Researcher: The target is uroporphyrin-III C-methyltransferase from Gammaproteobacteria, possibly a single domain of it: MSSPRTIQCKRAYDEPGDTDGYRVLVDGVWPRGRRKEALKLDEWRKELAPSKKLRQWFKHDPKRWEEFRDRYHRELDKQQRAIDEMLKECNGRTLTLVFGAKETEYNNAEALKEYLQHH

The starting design is a 68-residue minibinder: QEFTEKTLRASKNHFEIFKKGDKELQIVVNDDNEDYPFKVTLFKSGKVIFDASLTFEQVEAIVSEFLQ

Co-folded model of the target and the binder:
Amino acid sequence: MSSPRTIQCKRAYDEPGDTDGYRVLVDGVWPRGRRKEALKLDEWRKELAPSKKLRQWFKHDPKRWEEFRDRYHRELDKQQRAIDEMLKECNGRTLTLVFGAKETEYNNAEALKEYLQHH
Amino acid sequence: QEFTEKTLRASKNHFEIFKKGDKELQIVVNDDNEDYPFKVTLFKSGKVIFDASLTFEQVEAIVSEFLQ
Repeated sequence: MSSPRTIQCKRAYDEPGDTDGYRVLVDGVWPRGRRKEALKLDEWRKELAPSKKLRQWFKHDPKRWEEFRDRYHRELDKQQRAIDEMLKECNGRTLTLVFGAKETEYNNAEALKEYLQHH
Repeated sequence: QEFTEKTLRASKNHFEIFKKGDKELQIVVNDDNEDYPFKVTLFKSGKVIFDASLTFEQVEAIVSEFLQ
């Protein structure tokens, strides 16, 4: 199975780019007000989103980032089949992790990118 | 295609779209809201004109009315 050529994170509210490759929404909820056609997603993988309880606890608080990342990565350890399926469909292209948060640094997509780069 | 809660939850990505002219009705399962787990958005020419979280019974009524 080929690793992604690159992994990037992109807000659901930013325009999709022609070079985004395989685009996967990794939030548990649909981005408010966005039409399906506007997102140009290849997949929506809710199972790769952090649990509701973890997301509500985190609230993108930078003080909680390290604990959020560790707990979220432990949740992802239970999602290896979904990750393997996503990477198989991505087939060596760029993988674009689409997320809805305004916070561009301390968010689930960045934590997932880090996870995928070390596994 | 039959539109039921069961078929919506079994659909790819757990949502359904109905189109009629320049209008588009988008329904998404949003289990974060236990009481109103179905997010409905009505677009007209790409603009949101209605947006609510609803029970399936309420969604069914809206879909039925939309398709008339």

What does the site look like?

Modeller: On the target, it takes in V29, W30 and R32 through R35 along one loop, W44 in another, and the helical residues K36, E37, K46, K52 and R55. The binder faces it with four strands and their neighbouring loops. All structures and effects on binding here are computed, so they are presumably sensible estimates, but none is a measurement. Each mutant is compared with the parent sequence, meaning the best design up to that point.

Researcher: Does the D32T mutant lose affinity for the target?

Modeller: Yes, it is predicted to lose affinity. D32, in a binder loop, rests against target V29, makes a backbone hydrogen bond to K52 and forms a salt bridge with R55. Threonine has no charge to offer the arginine, which may explain the loss, but the mutant cannot be placed reliably enough to read its contacts.

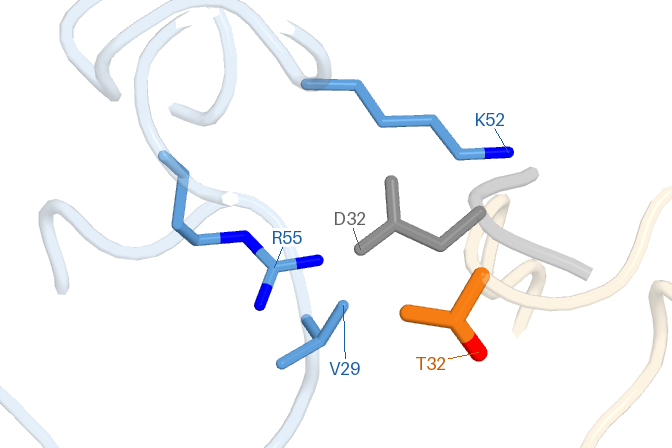
Binder mutation D32T, with the old side chain in gray, the new one in orange and target V29, K52 and R55 in blue. In every panel, a dashed line is a polar contact in that particular model; some don't hold up in repeat predictions, and the text doesn't count them.

Researcher: True or false: F15M would cost the binder some of its binding.

Modeller: False; it gains predicted binding. On the binder's first strand, phenylalanine lies against target W30, K36 and W44. Methionine keeps W30 and K36 but gives up W44. The contacts alone don't explain the gain, though a flexible side chain may fit more comfortably than a rigid ring. F15M joins the parent sequence.

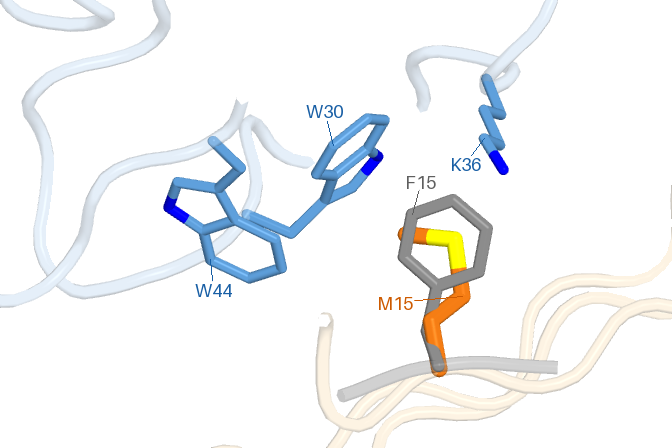
Binder mutation F15M beside target W30, K36 and W44.

Researcher: Does E24M give better affinity than the parent sequence has?

Modeller: No, the computed affinity is far poorer. E24, on the binder's second strand, lies along target R35 and forms a salt bridge with it, despite the like charge of target E37 nearby. Methionine removes both the attraction and the repulsion, and no dependable binding arrangement emerges. The attraction seems to matter more.

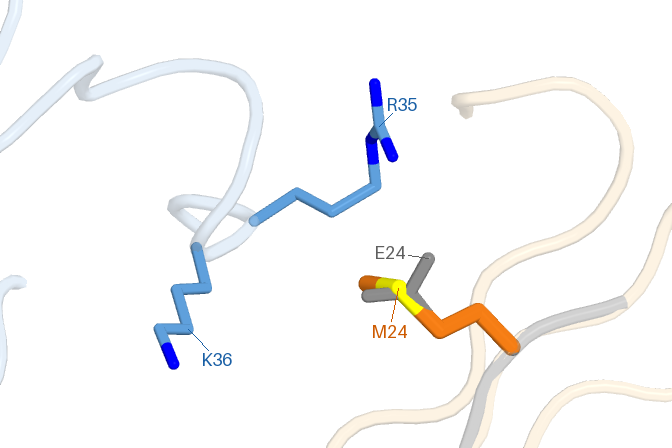
E24M overlaid on the parent's pose, with target R35 and K36.

Researcher: Does the Q26E mutant show enhanced affinity over the parent sequence?

Modeller: No, predicted affinity is greatly diminished. Binder Q26, also on the second strand, hydrogen bonds to the backbone of target R34 and K36. Glutamate has nearly the same shape but cannot donate a hydrogen bond as the amide does. That is a plausible cause, although the mutant's placement is uncertain.

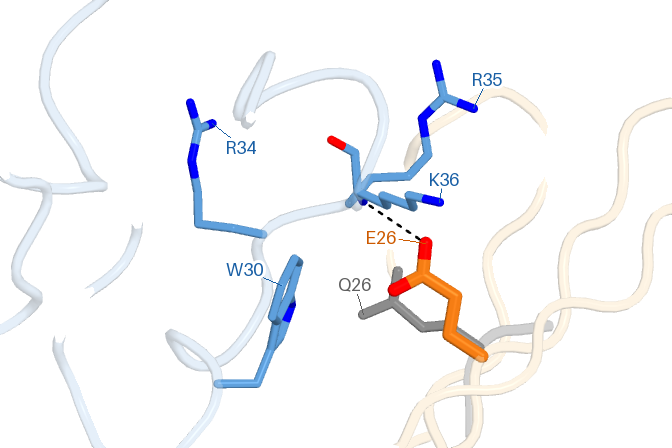
Binder mutation Q26E with target W30, R34, R35 and K36.

Researcher: Does D32R make this a better binder?

Modeller: No, a worse one in the prediction. The arginine keeps the binder loop's contact and backbone hydrogen bond with target K52, adds packing against G28 and V29, and hydrogen bonds to the P50 backbone. But the salt bridge to target R55 is gone, and the additions apparently don't compensate.

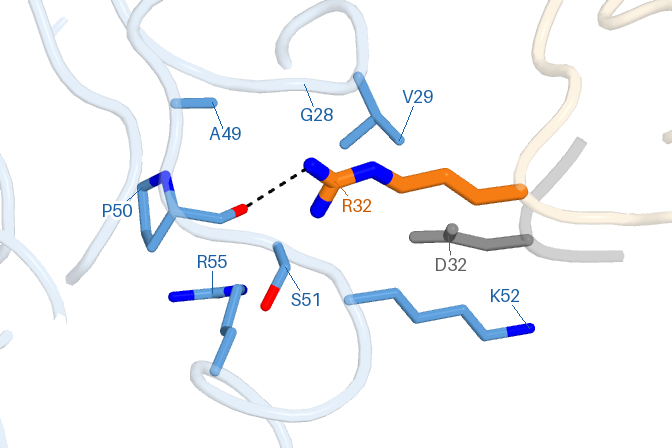
Binder mutation D32R among target G28, V29, P50, K52 and R55.

Researcher: Does the E24Q mutant lose affinity?

Modeller: Yes, a large loss is expected. Glutamine preserves the size and much of the polarity of binder E24, yet the complex is no longer well defined. This suggests that pairing with target R35 takes the negative charge itself.

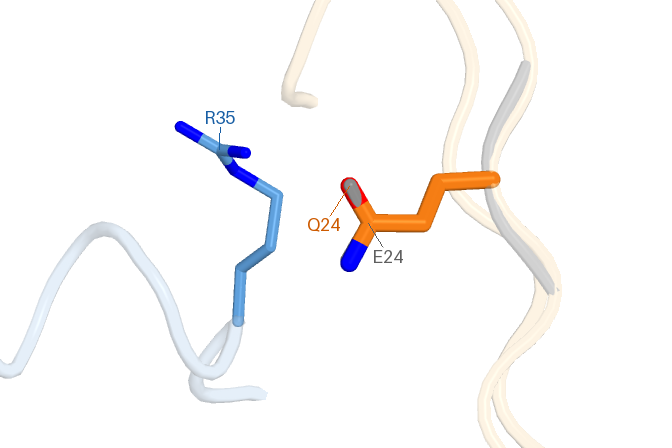
E24Q superimposed on the parent's pose, next to target R35.

Researcher: True or false: F43D would cost some binding.

Modeller: True, predicted binding falls steeply. F43, on the binder's third strand, spreads its ring over target G33, R34 and R35. With aspartate, the binder finds no convincing position. A negative charge might look attractive near arginines, but it probably cannot replace that broad packing surface.

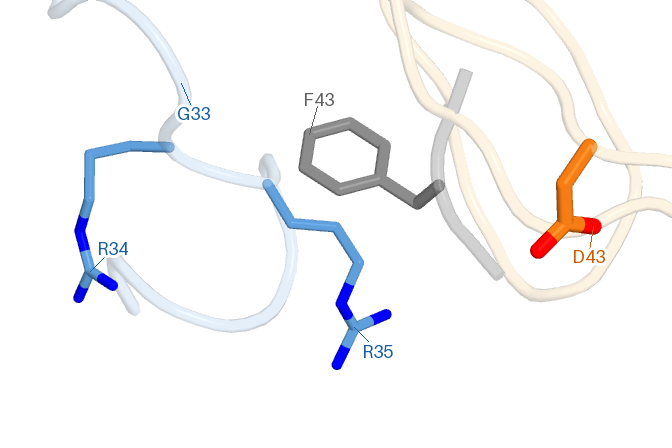
F43D laid onto the parent's pose, with target G33, R34 and R35.

Researcher: Does K39D give better affinity than the parent sequence has?

Modeller: Yes, modelled affinity is better. K39, on the binder's third strand, holds a positive charge close to target R32. The aspartate makes no consistent target contact in this mutant, so the gain likely comes from relieving that repulsion. K39D is carried forward with F15M.

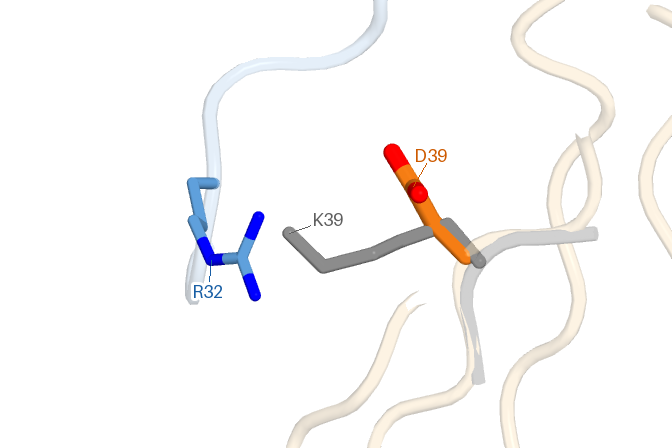
Binder mutation K39D and target R32.

Researcher: Does the D32A mutant show enhanced affinity?

Modeller: No, it is predicted to be diminished. The aspartate in the binder loop engages target V29, K52 and R55, whereas alanine only grazes them. A methyl group cannot form the salt bridge and seems too small to maintain the packing.

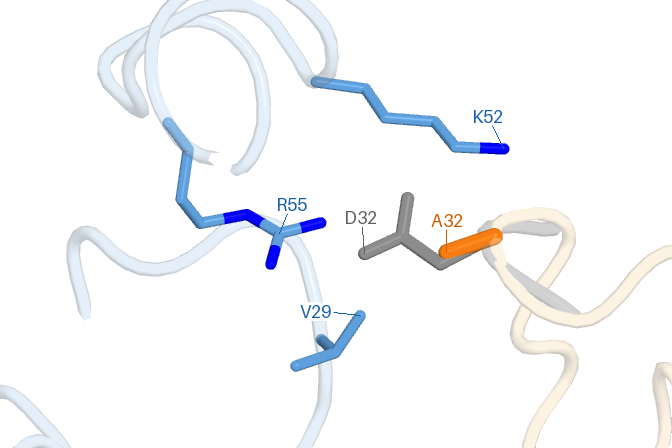
Binder mutation D32A near target V29, K52 and R55.

Researcher: Does K19N make this a better binder?

Modeller: No, the prediction is for a much worse one. K19, on the binder's first strand, forms a salt bridge with target E37, the acidic residue in a largely basic site. Asparagine is shorter and neutral, so it presumably forfeits that anchor. Where the mutant would sit is unclear.

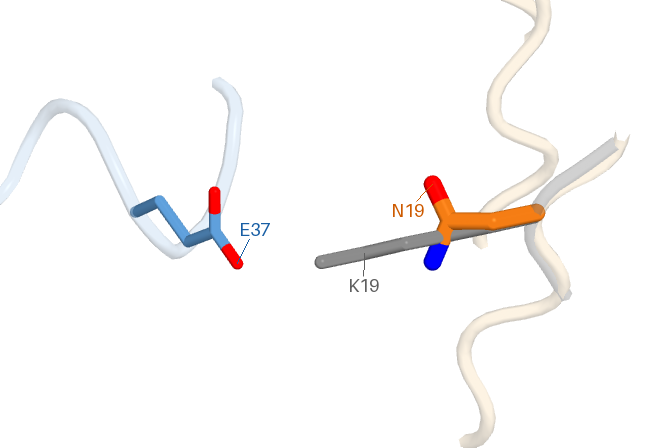
K19N overlaid on the parent's pose, with target E37.

Researcher: Does the I17Y mutant lose affinity for the target?

Modeller: Yes, computed affinity drops sharply. I17, on the binder's first strand, leans on target K36. Tyrosine loses that contact and merely brushes target E37, while the salt bridge from binder K19 to E37 also disappears. The bulkier ring may fit badly enough to disturb its neighbour.

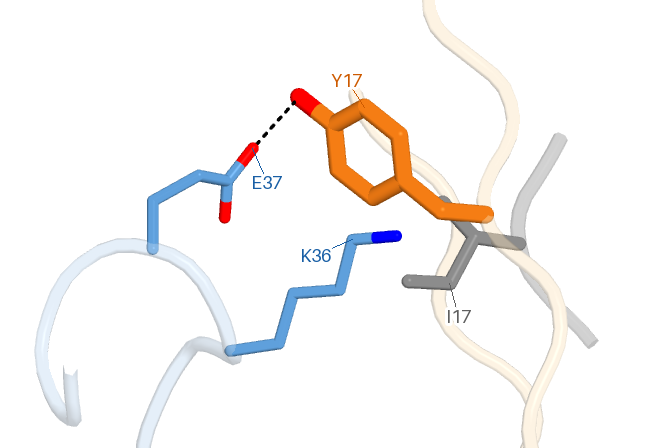
Binder mutation I17Y beside target K36 and E37.

Researcher: True or false: F43Y would cost the binder some binding.

Modeller: True, and the predicted cost is large. Phenylalanine covers target G33, R34 and R35. Tyrosine gains hydrogen bonds to the backbone of R34 and R35 but packs only against R35. Taken with F43D, this suggests that a nonpolar ring suits this stretch, and that new hydrogen bonds need not repay lost packing.

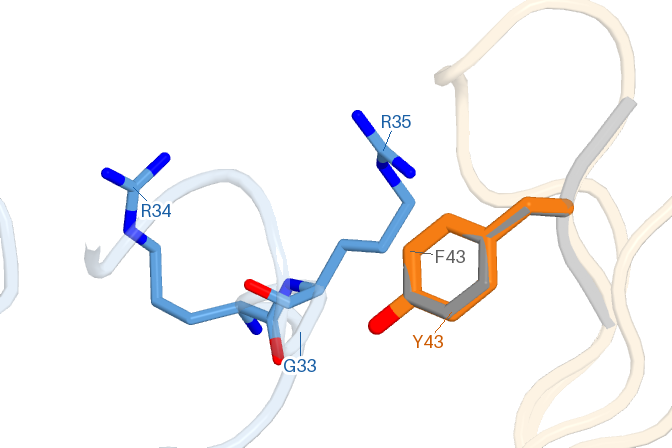
Binder mutation F43Y with target G33, R34 and R35.

Researcher: Does Q26W give better affinity than the parent sequence has?

Modeller: No, far poorer affinity is expected. The glutamine's hydrogen bonds to the backbone of target R34 and K36 give way to an uncertain complex. Tryptophan can donate a hydrogen bond, but its large ring probably cannot reproduce the geometry of the slim amide.

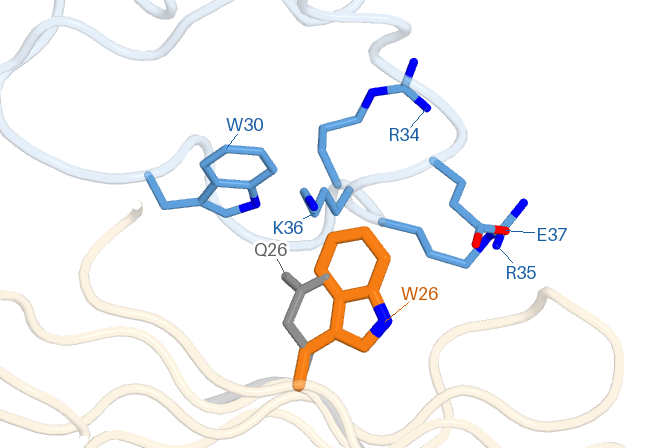
Q26W superimposed on the parent's pose, with target W30 and R34 through E37.

Researcher: Does the D32Q mutant show enhanced affinity over the parent sequence?

Modeller: No, predicted affinity is comparable. Glutamine retains the packing against target V29 and K52 and the backbone hydrogen bond to K52, and it replaces the R55 salt bridge with a hydrogen bond. A neutral residue can apparently serve here if it still engages R55. The parent sequence keeps D32.

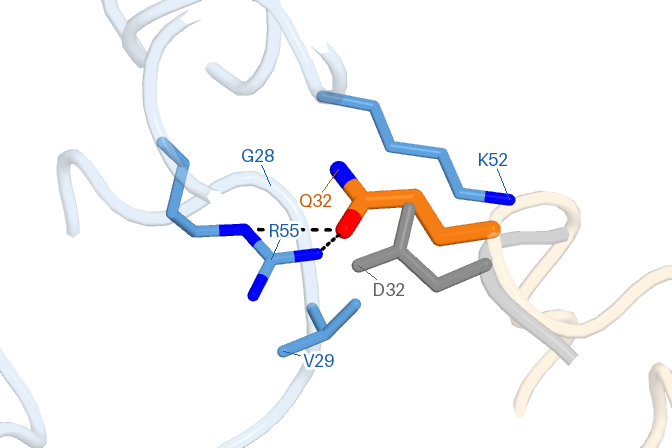
Binder mutation D32Q among target G28, V29, K52 and R55.

Researcher: Does N30Y make this a better binder?

Modeller: No, a far worse one as modelled. In this binder loop, asparagine and tyrosine both contact target V29. The differences lie elsewhere: binder H14 loses a hydrogen bond to target K46, and binder D32 loses its packing and backbone hydrogen bond with target K52. The large ring may push these loops out of position.

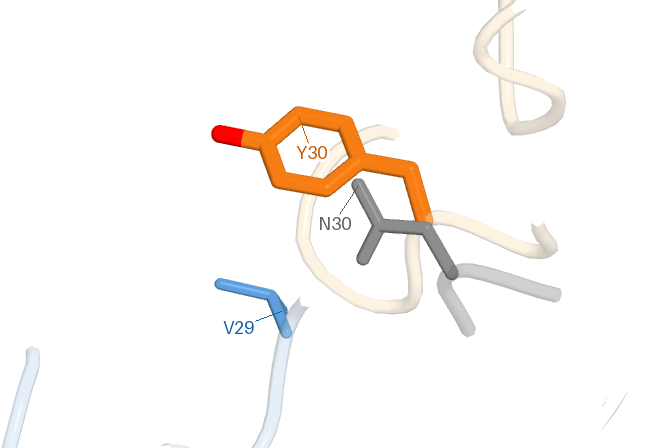
Binder mutation N30Y next to target V29.

Researcher: Does the E24K mutant lose affinity?

Modeller: Yes, it loses a great deal of predicted affinity. Lysine would confront target R35 with a like charge where glutamate makes a salt bridge, and no trustworthy pose results. Any attraction to nearby target E37 seems insufficient. As with methionine and glutamine, the missing negative charge is the likely problem.

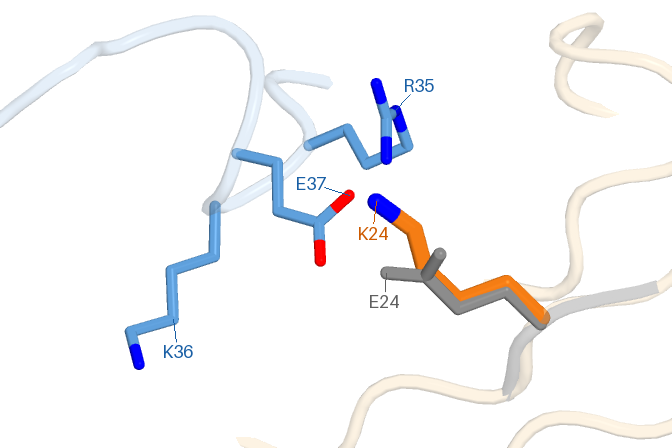
E24K laid onto the parent's pose, with target R35, K36 and E37.

Researcher: True or false: V48S would cost some binding.

Modeller: False; binding is predicted to stay about the same. V48, on the binder's fourth strand, sits against target G33, which serine scarcely reaches. That contact seems to contribute little. The parent sequence keeps its valine.

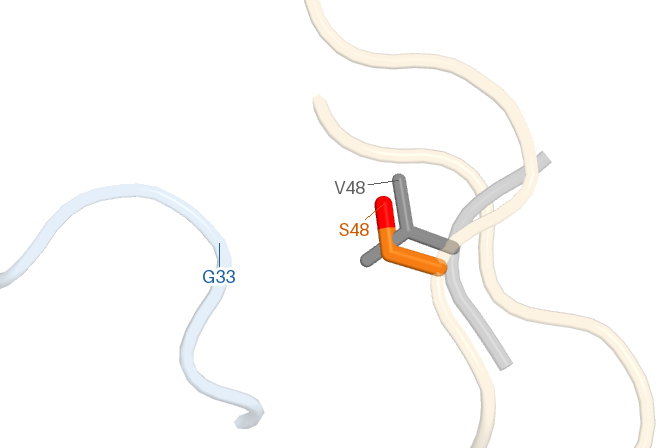
Binder mutation V48S and target G33.

Researcher: Does H14G give better affinity than the parent sequence has?

Modeller: Yes, computed affinity is better. H14, in the loop before the binder's first strand, hydrogen bonds to target K46, while glycine hardly meets it. The contacts don't account for the gain; perhaps glycine lets the loop adopt a less strained shape. H14G joins the parent sequence.

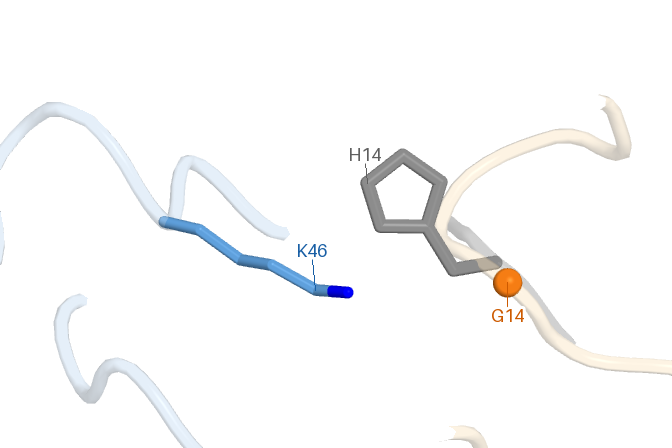
Binder mutation H14G near target K46.

Researcher: Does the D32Y mutant show enhanced affinity over that parent sequence?

Modeller: No, it is comparable in the prediction. Tyrosine keeps the contacts with target V29 and K52, trades the R55 salt bridge for packing, reaches G28 and hydrogen bonds to the P50 backbone. Binder E34 also gains a salt bridge to target K52. Together these may just offset the lost charge pair, and D32 stays.

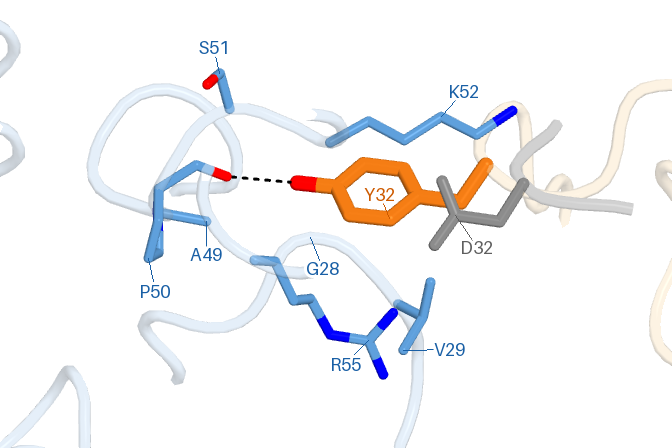
Binder mutation D32Y among target G28, V29, P50, K52 and R55.

Researcher: Which design ranks best overall?

Modeller: The one carrying F15M, K39D and H14G: QEFTEKTLRASKNGMEIFKKGDKELQIVVNDDNEDYPFDVTLFKSGKVIFDASLTFEQVEAIVSEFLQ

It is predicted to bind far better than the start, and its interface is modelled with confidence. In this complex, binder D39 does form a salt bridge with target R32, which also pairs with binder D51 and hydrogen bonds to binder S53.

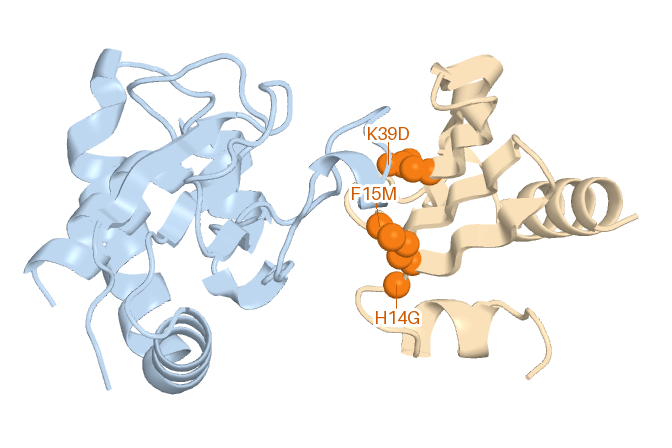
The whole final complex, with the target in pale blue, the binder in pale orange and side chains that differ from the start as orange spheres.

Researcher: So what does this target want from a binder?

Modeller: The predictions favor a close chemical match to the target stretch from G33 to E37. On the binder, that means phenylalanine at 43 to cover G33 through R35, glutamate at 24 for R35, glutamine at 26 for the backbone of R34 and K36, isoleucine at 17 against K36, and lysine at 19 for E37. Every replacement tried at those positions carries a large predicted cost.

Around that core, they favor methionine at binder position 15 against target W30 and K36, glycine at 14, and aspartate over lysine at 39, facing target R32. Binder position 32 does best with a side chain that engages target R55, as aspartate, glutamine and tyrosine do, while 48 accepts valine or serine.

They argue against removing the charges at binder positions 19 and 24, putting positive charge beside the target's arginines, adding polarity at 43, or placing bulky rings at 17, 26 and 30. Extra contacts are no guarantee of better predicted binding when they displace a well-matched one.